# A nanobody against sulfur reduction protein DsrE

The target was sulfur reduction protein DsrE from Piscirickettsiaceae.

Target sequence: MKILLIFNNEPYDGTDITWNGLRLATQLHQDQHEVRIFLMNDAVDLVRDIPTTDQSYDQDLKSIVETLLTEGISIKACGTCMSRCGLHKNKPYLTGVEKSTIKALSDWVTDSDRVINL

Starting nanobody, numbered sequentially along its chain: EVQLVESGGGLVQPGGSLRLSCAASGRTSSIKAMGWFRQAPGQEREFVALIFWIDGATDYSDSAKGRFTISRDNAKNTVYLQMNSLKPEDTGVYFCAAEAYSRYRKEYWGQGTQVTVSS

In silico complex, binder last:
Amino acid sequence: MKILLIFNNEPYDGTDITWNGLRLATQLHQDQHEVRIFLMNDAVDLVRDIPTTDQSYDQDLKSIVETLLTEGISIKACGTCMSRCGLHKNKPYLTGVEKSTIKALSDWVTDSDRVINL
Amino acid sequence: EVQLVESGGGLVQPGGSLRLSCAASGRTSSIKAMGWFRQAPGQEREFVALIFWIDGATDYSDSAKGRFTISRDNAKNTVYLQMNSLKPEDTGVYFCAAEAYSRYRKEYWGQGTQVTVSS
Repeated sequence: MKILLIFNNEPYDGTDITWNGLRLATQLHQDQHEVRIFLMNDAVDLVRDIPTTDQSYDQDLKSIVETLLTEGISIKACGTCMSRCGLHKNKPYLTGVEKSTIKALSDWVTDSDRVINL
Repeated sequence: EVQLVESGGGLVQPGGSLRLSCAASGRTSSIKAMGWFRQAPGQEREFVALIFWIDGATDYSDSAKGRFTISRDNAKNTVYLQMNSLKPEDTGVYFCAAEAYSRYRKEYWGQGTQVTVSS
């Protein structure tokens, strides 16, 4: 199946929401589904290039995202959401993540067999 | 809503240290991240450091990495910037900033505190 995961929540908020979403993406990929990830709202912070040594939690979200990209999972981030975040105009995003649009999200929603919001 | 008050700026010799503080008040539960920016005369304001408020993950500009440390005290709603090995090029006005979660769509700025590094 073609499965779209839309992430909305801040990954660095002290909860497991984003980590569990990435665990689901990993499992769906292992189960031979076509996994698609779209990041919007606060979730665009997931693809900021924050060094592992500067993170304080016990799950390395950056490393998980990099593994998914290496395995060929498509990850897109809402460009409008990235530009409306006020503090981070400073660093490249993770290599392999596509800056994308609401139009591209619309196309993915209509082309996917399942759409899951996280 | 959220007010930010900086302190700790001043005049320091090259190689010296300063610690900046920024106290947040008001609707602080809306804040996802706080950080520091600086502006040298004739330059655009540039990112220095950021800390995610709950998680504590940090990010630094290339010029700050290894010399500056951002930290937080959640009980006091305060963020700190420890600046070591200061250089003349670190001279500028340092602004505290806060970013709210996207459903609030607000960013807040302090008034700035002057840091001058000169002999």

Every structure and binding outcome here was computed rather than measured.

## 1. Mutant A57V

A57V, in CDR2, was predicted to improve binding greatly. Ala57 had rested against the target's Tyr12 and Gln55. Valine kept those contacts and also reached target Ile50, so its small, branched side chain probably filled a partly hydrophobic space more completely. This mutant became the incumbent, the best design so far and the basis for further swaps.

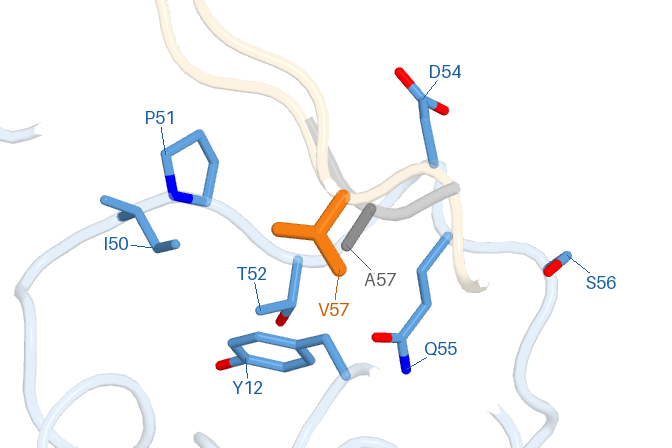
A57V near target Tyr12, Ile50 and Gln55, with the old side chain gray, the new one orange and target residues blue. Dashes in these pictures mark polar contacts in a single prediction; only those that persist from model to model count as bonds in the text.

## 2. Mutant A97I

The CDR3 swap A97I was predicted to impair binding severely. Alanine had only grazed target Leu87, whereas isoleucine pressed against it and Gly86. The added contact did not explain the loss, although a bulky residue at the base of CDR3 may have crowded the loop.

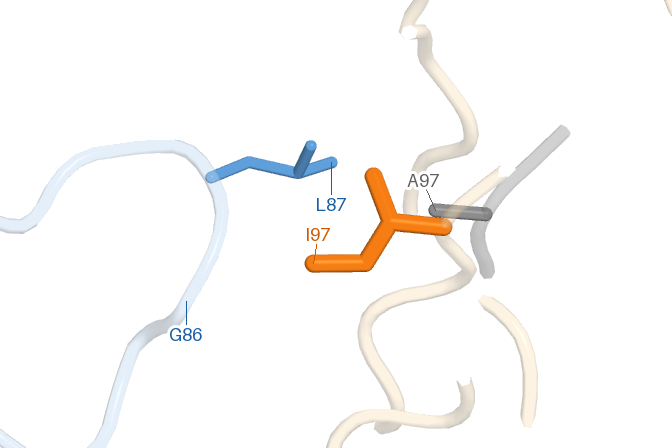
A97I beside target Gly86 and Leu87.

## 3. Mutant D59L

With D59L in CDR2, predicted binding weakened. Leucine lay against target Ile50 as aspartate had, but could not maintain the salt bridge to target Lys91. Charge pairing apparently mattered more here than a hydrophobic partner for Ile50.

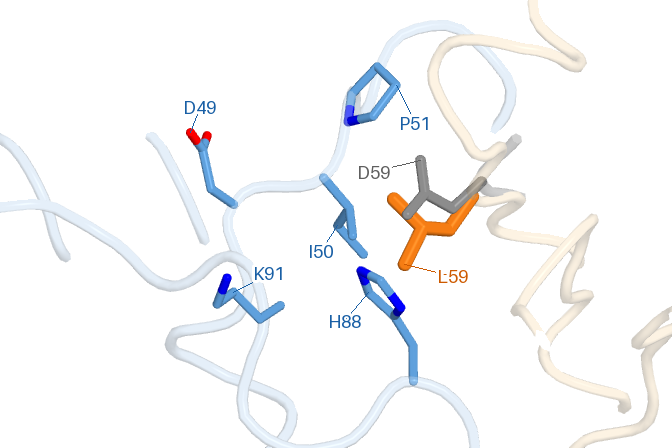
D59L with target Ile50 and Lys91.

## 4. Mutant R105G

R105G, in CDR3, was predicted to impair binding sharply. Arg105 had sat near the target's Arg84, and glycine hardly touched it. Removing a like-charge pairing might have been expected to help, so the contacts offered no explanation. Glycine may have made the loop too flexible.

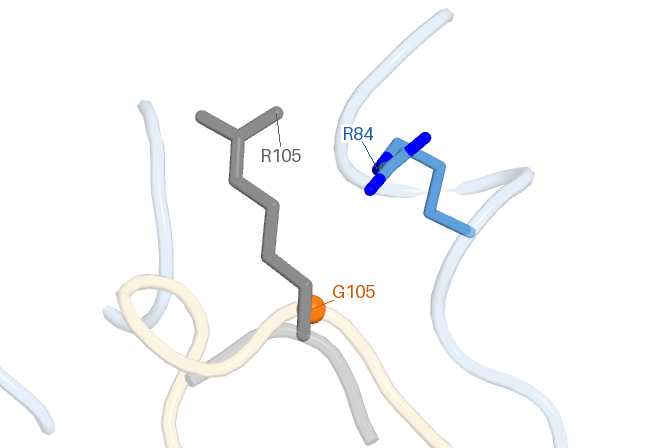
R105G next to target Arg84.

## 5. Mutant M34V/F52Y

Together, M34V in CDR1 and F52Y in CDR2 were predicted to improve binding. Position 34 remained only marginally in touch with target Leu87. Tyr52 preserved the ring's packing against target Glu10, Tyr12 and Asp45, and its hydroxyl added a hydrogen bond to Asp45. That bond was a plausible contributor, but neither swap was tested alone. Both passed into the new incumbent.

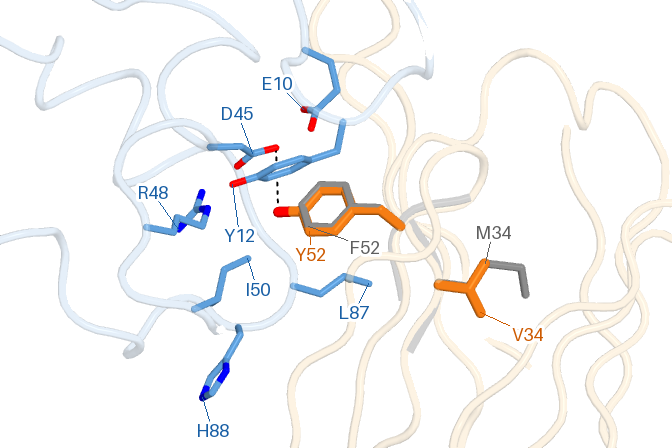
M34V/F52Y among target Glu10, Tyr12, Asp45 and Leu87.

## 6. Mutant Y52E

A large loss of predicted binding followed Y52E. Glutamate still touched target Tyr12, but gave up the hydrogen bond to target Asp45 and placed a negative charge near that residue and Glu10. Repulsion and the missing aromatic surface probably both counted against it.

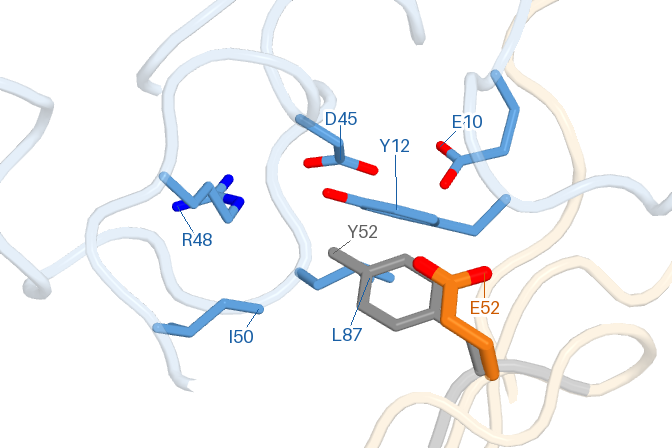
Y52E facing target Glu10, Tyr12 and Asp45.

## 7. Mutant G35D/D59E

G35D in CDR1, combined with D59E, was predicted to impair binding heavily. Asp35 brought a carboxylate against the target's hydrophobic Leu87, which glycine had scarcely reached. The longer Glu59 stayed on target Ile50 but exchanged its salt-bridge partner, target Lys91, for Arg48. Either burying a charge or redirecting the bridge could have been responsible.

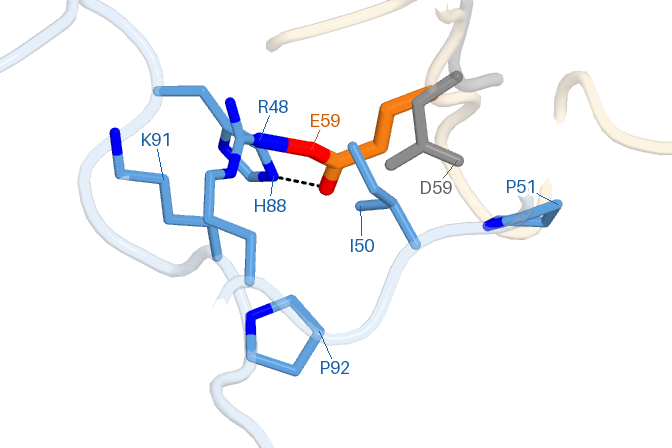
The D59E swap with target Arg48, Ile50 and Lys91.

## 8. Mutant E99Y

E99Y, in CDR3, was predicted to impair binding drastically. Glu99 had nestled against target Gly86 and Leu87 and hydrogen-bonded to their backbone. The mutant could not be placed reliably on the target, so its contacts were unknown. A large ring was presumably a poor substitute for a carboxylate that could accept bonds from backbone amides.

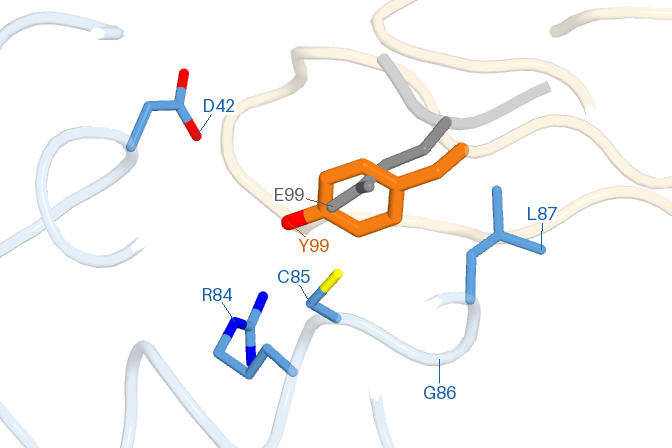
E99Y with target Gly86 and Leu87.

## 9. Mutant Y52G/R105Y

Predicted binding also fell steeply for Y52G/R105Y. No dependable binding arrangement emerged. Glycine removed the ring that had covered target Glu10, Tyr12 and Asp45, while tyrosine replaced the arginine beside target Arg84. Other swaps at each position had already been costly, so either could have caused the decline.

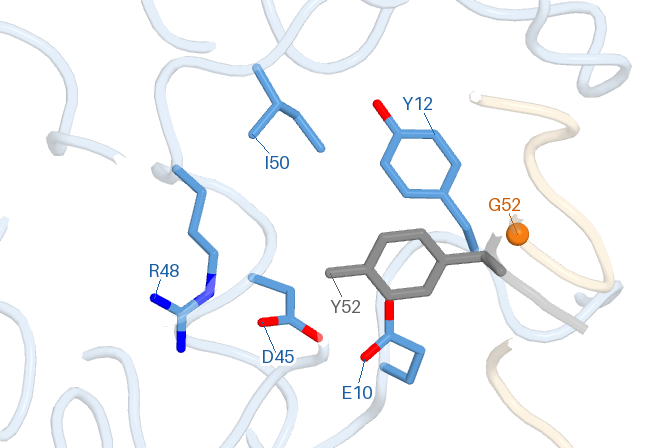
The Y52G swap with target Glu10, Tyr12 and Asp45.

## 10. Mutant S102P

The CDR3 swap S102P was predicted to impair binding. Ser102 had hydrogen-bonded to target Asp42 through its side chain and backbone. Proline, which has neither a hydroxyl nor an amide hydrogen, made no lasting contact with the target. The binder's Glu99 also lost its bond to target Leu87 and lay near the like-charged Asp42, suggesting a wider disturbance of the loop.

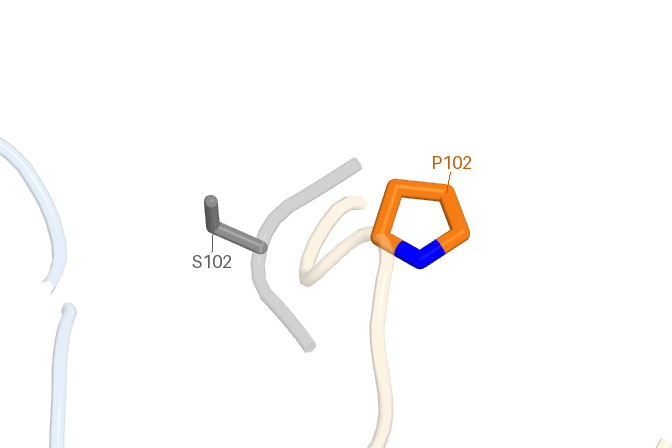
S102P, with the old binder laid onto the new pose and no target residue close enough to be drawn.

## 11. Mutant D55Q

D55Q, in CDR2, left predicted binding essentially unchanged. Like aspartate, glutamine touched target Tyr12 and Tyr57 and bonded through its backbone to target Ser56. It added hydrogen bonds to the target's Gln55 and Gly14 backbone, but these may merely have replaced bonds to water. The incumbent stayed.

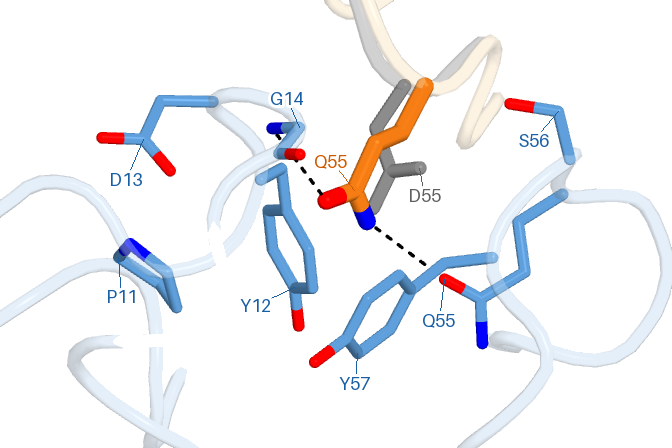
D55Q near target Tyr12, Gly14, Gln55, Ser56 and Tyr57.

## 12. Mutant D55A

D55A likewise made little difference to predicted binding. Alanine retained only the contact with target Tyr12, and its neighbors adjusted. The binder's Val57 moved from target Ile50 and Gln55 toward target Tyr57, and its Thr58 backbone bonded to target Gln55. Binder Tyr52 reached Ile50 but lost its hydrogen bond to target Asp45. Gains and losses seemingly balanced, and the swap was not kept.

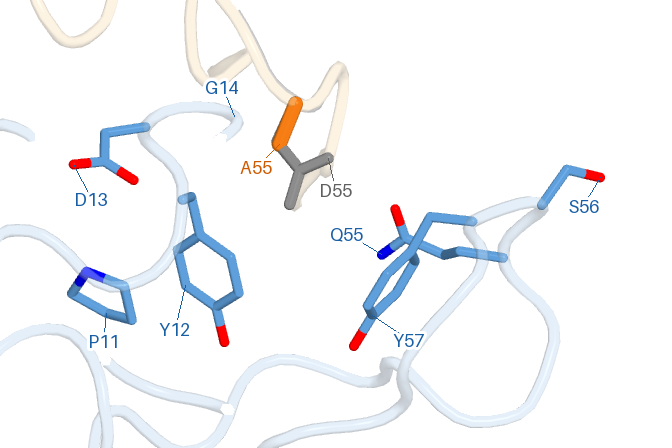
D55A near target Tyr12, Ser56 and Tyr57.

## 13. Mutant Y101R/S102G

The CDR3 pair Y101R/S102G was predicted to impair binding. Arg101 formed a salt bridge with target Glu10, where tyrosine had simply packed, but the binder's Lys32 lost its own bridge to that residue. Gly102 kept the backbone bond to target Asp42 without serine's side-chain bond. The mutant thus appeared to trade one charge pair for another while sacrificing a hydroxyl, though the two effects could not be separated.

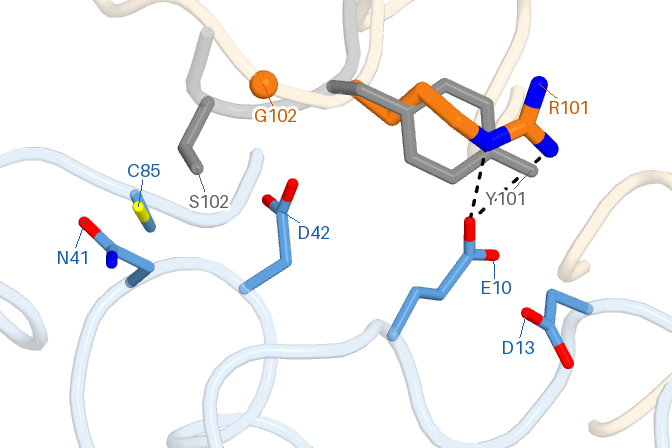
Y101R/S102G with target Glu10 and Asp42.

## 14. Mutant E99L

For E99L, the prediction was a major impairment of binding. Leucine still fitted against target Gly86 and Leu87 but could not hydrogen-bond to their backbone. Taken with E99Y, this suggested that the site needed glutamate's polar end, however inviting the neighboring Leu87 looked for a hydrophobic residue.

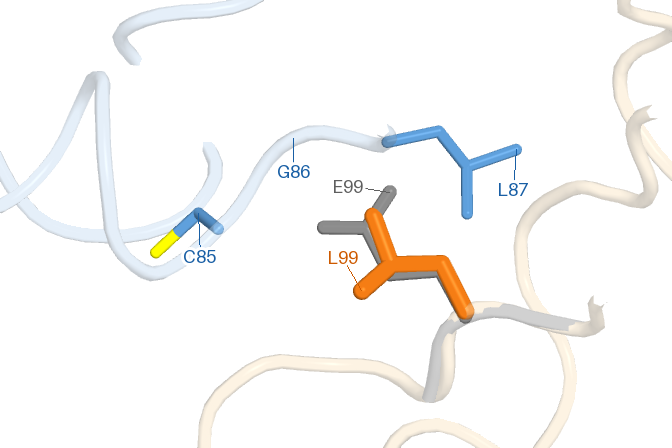
E99L against target Gly86 and Leu87.

## 15. Mutant Y101W/S102A

Y101W/S102A was predicted to impair binding. Tryptophan extended from target Glu10 to Asp13. Alanine touched target Asn41 and kept the backbone bond to Asp42, but lacked the side-chain bond. Every mutant without the Ser102 hydroxyl had now fared worse, which pointed to that group, although tryptophan's bulk might also have contributed.

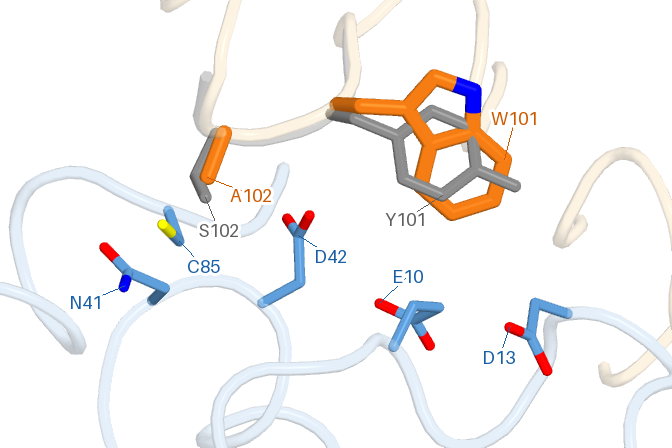
Y101W/S102A with target Glu10, Asp13, Asn41 and Asp42.

## 16. Mutant G56R/Y101F

G56R in CDR2, paired with Y101F, was predicted to leave binding about the same. Gly56 had just brushed target Asp54, and arginine found no stable partner. Phe101 lay against target Glu10 and Asp13. Unless the swaps offset each other, the Tyr101 hydroxyl was dispensable. Neither was carried forward.

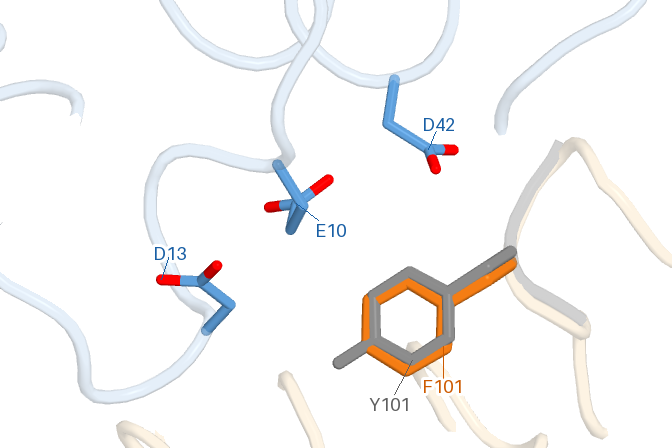
The Y101F swap with target Glu10 and Asp13.

## 17. Mutant V57Y

V57Y was predicted to impair binding substantially. Tyrosine kept valine's contacts with target Tyr12 and Ile50, left target Gln55, and reached target Pro51 and Thr52, bonding to the Pro51 backbone. The contacts alone did not account for the loss. Since valine had outperformed alanine, the site seemed to favor an intermediate size.

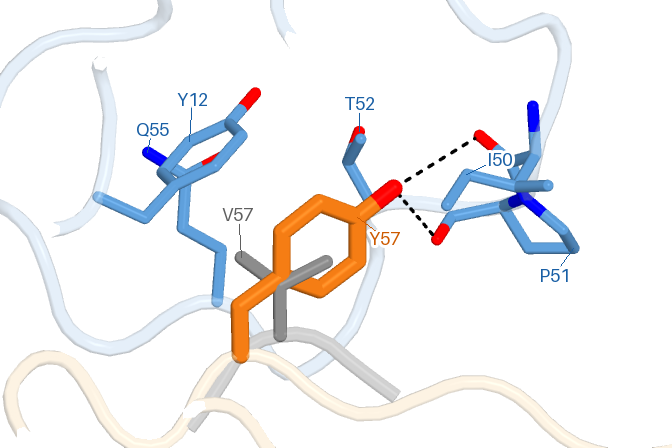
V57Y among target Tyr12, Ile50, Pro51, Thr52 and Gln55.

## 18. Mutant Y52T/D59V

Binding was predicted to suffer badly with Y52T/D59V. Thr52 barely reached target Tyr12 and lost the contacts with Glu10 and Asp45. Val59 touched target Ile50 and Lys91 but could form no salt bridge. Both losses echoed earlier mutants, and their shares could not be assigned.

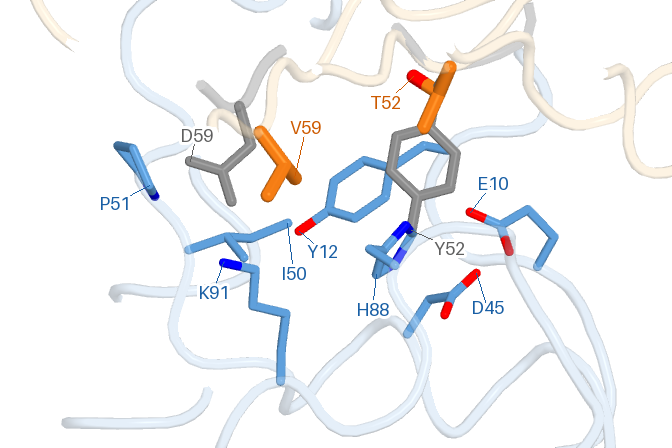
Y52T/D59V with target Glu10, Tyr12, Asp45, Ile50 and Lys91.

## 19. Mutant D55K

D55K was predicted to improve binding. Lysine gave up the backbone bonds to target Ser56, lay along target Tyr12 and Gly14, and formed a salt bridge with target Asp58. The binder's Val57 and Thr58 shifted much as in D55A, and its Tyr52 again lost the bond to target Asp45. Because those adjustments had brought no gain with alanine, the new charge pair was the likeliest cause. This mutant became the incumbent.

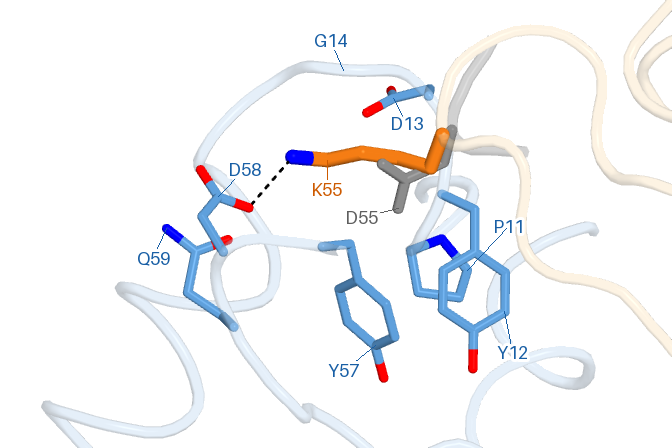
D55K with target Tyr12, Gly14 and Asp58.

## What the predictions favored

The best design carried M34V, F52Y, D55K and A57V. It had a confidently modelled interface and was predicted to bind far better than the starting nanobody.

Final sequence: EVQLVESGGGLVQPGGSLRLSCAASGRTSSIKAVGWFRQAPGQEREFVALIYWIKGVTDYSDSAKGRFTISRDNAKNTVYLQMNSLKPEDTGVYFCAAEAYSRYRKEYWGQGTQVTVSS

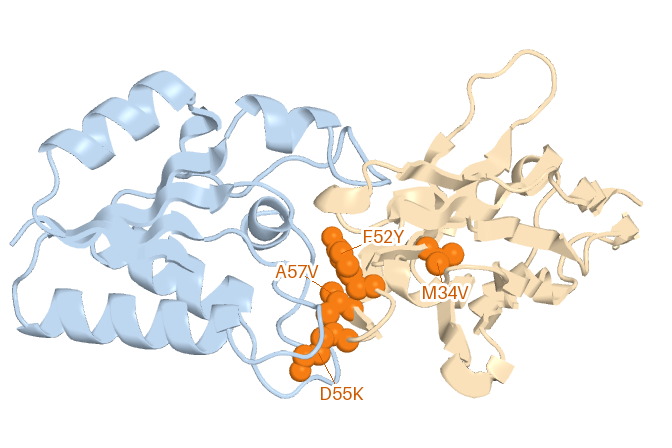
The whole final complex, with the target pale blue, the binder pale orange and the side chains that differ from the start as orange spheres.

In CDR2, the predictions favored an aromatic ring at 52, covering target Glu10, Tyr12 and Asp45, and a compact valine at 57 beside target Tyr12. Lysine at 55 suited target Asp58, and aspartate at 59 suited target Lys91. In CDR1, Lys32 paired with the target's acidic Glu10, Asp42 and Asp45, although it was never varied.

In CDR3, they favored glutamate at 99 for the target backbone around Gly86, and serine at 102 for target Asp42. Position 101 appeared to accept tyrosine or phenylalanine. Arg105 was best retained despite its like-charged neighbor.

The changes to avoid were acidic or small residues at 52, bulk at 57 or 97, glycine at 105, proline at 102, and hydrophobic replacements for the carboxylates at 59 and 99. Extra contacts alone were a poor guide, as the predictions favored side chains matched to their sites in size and charge.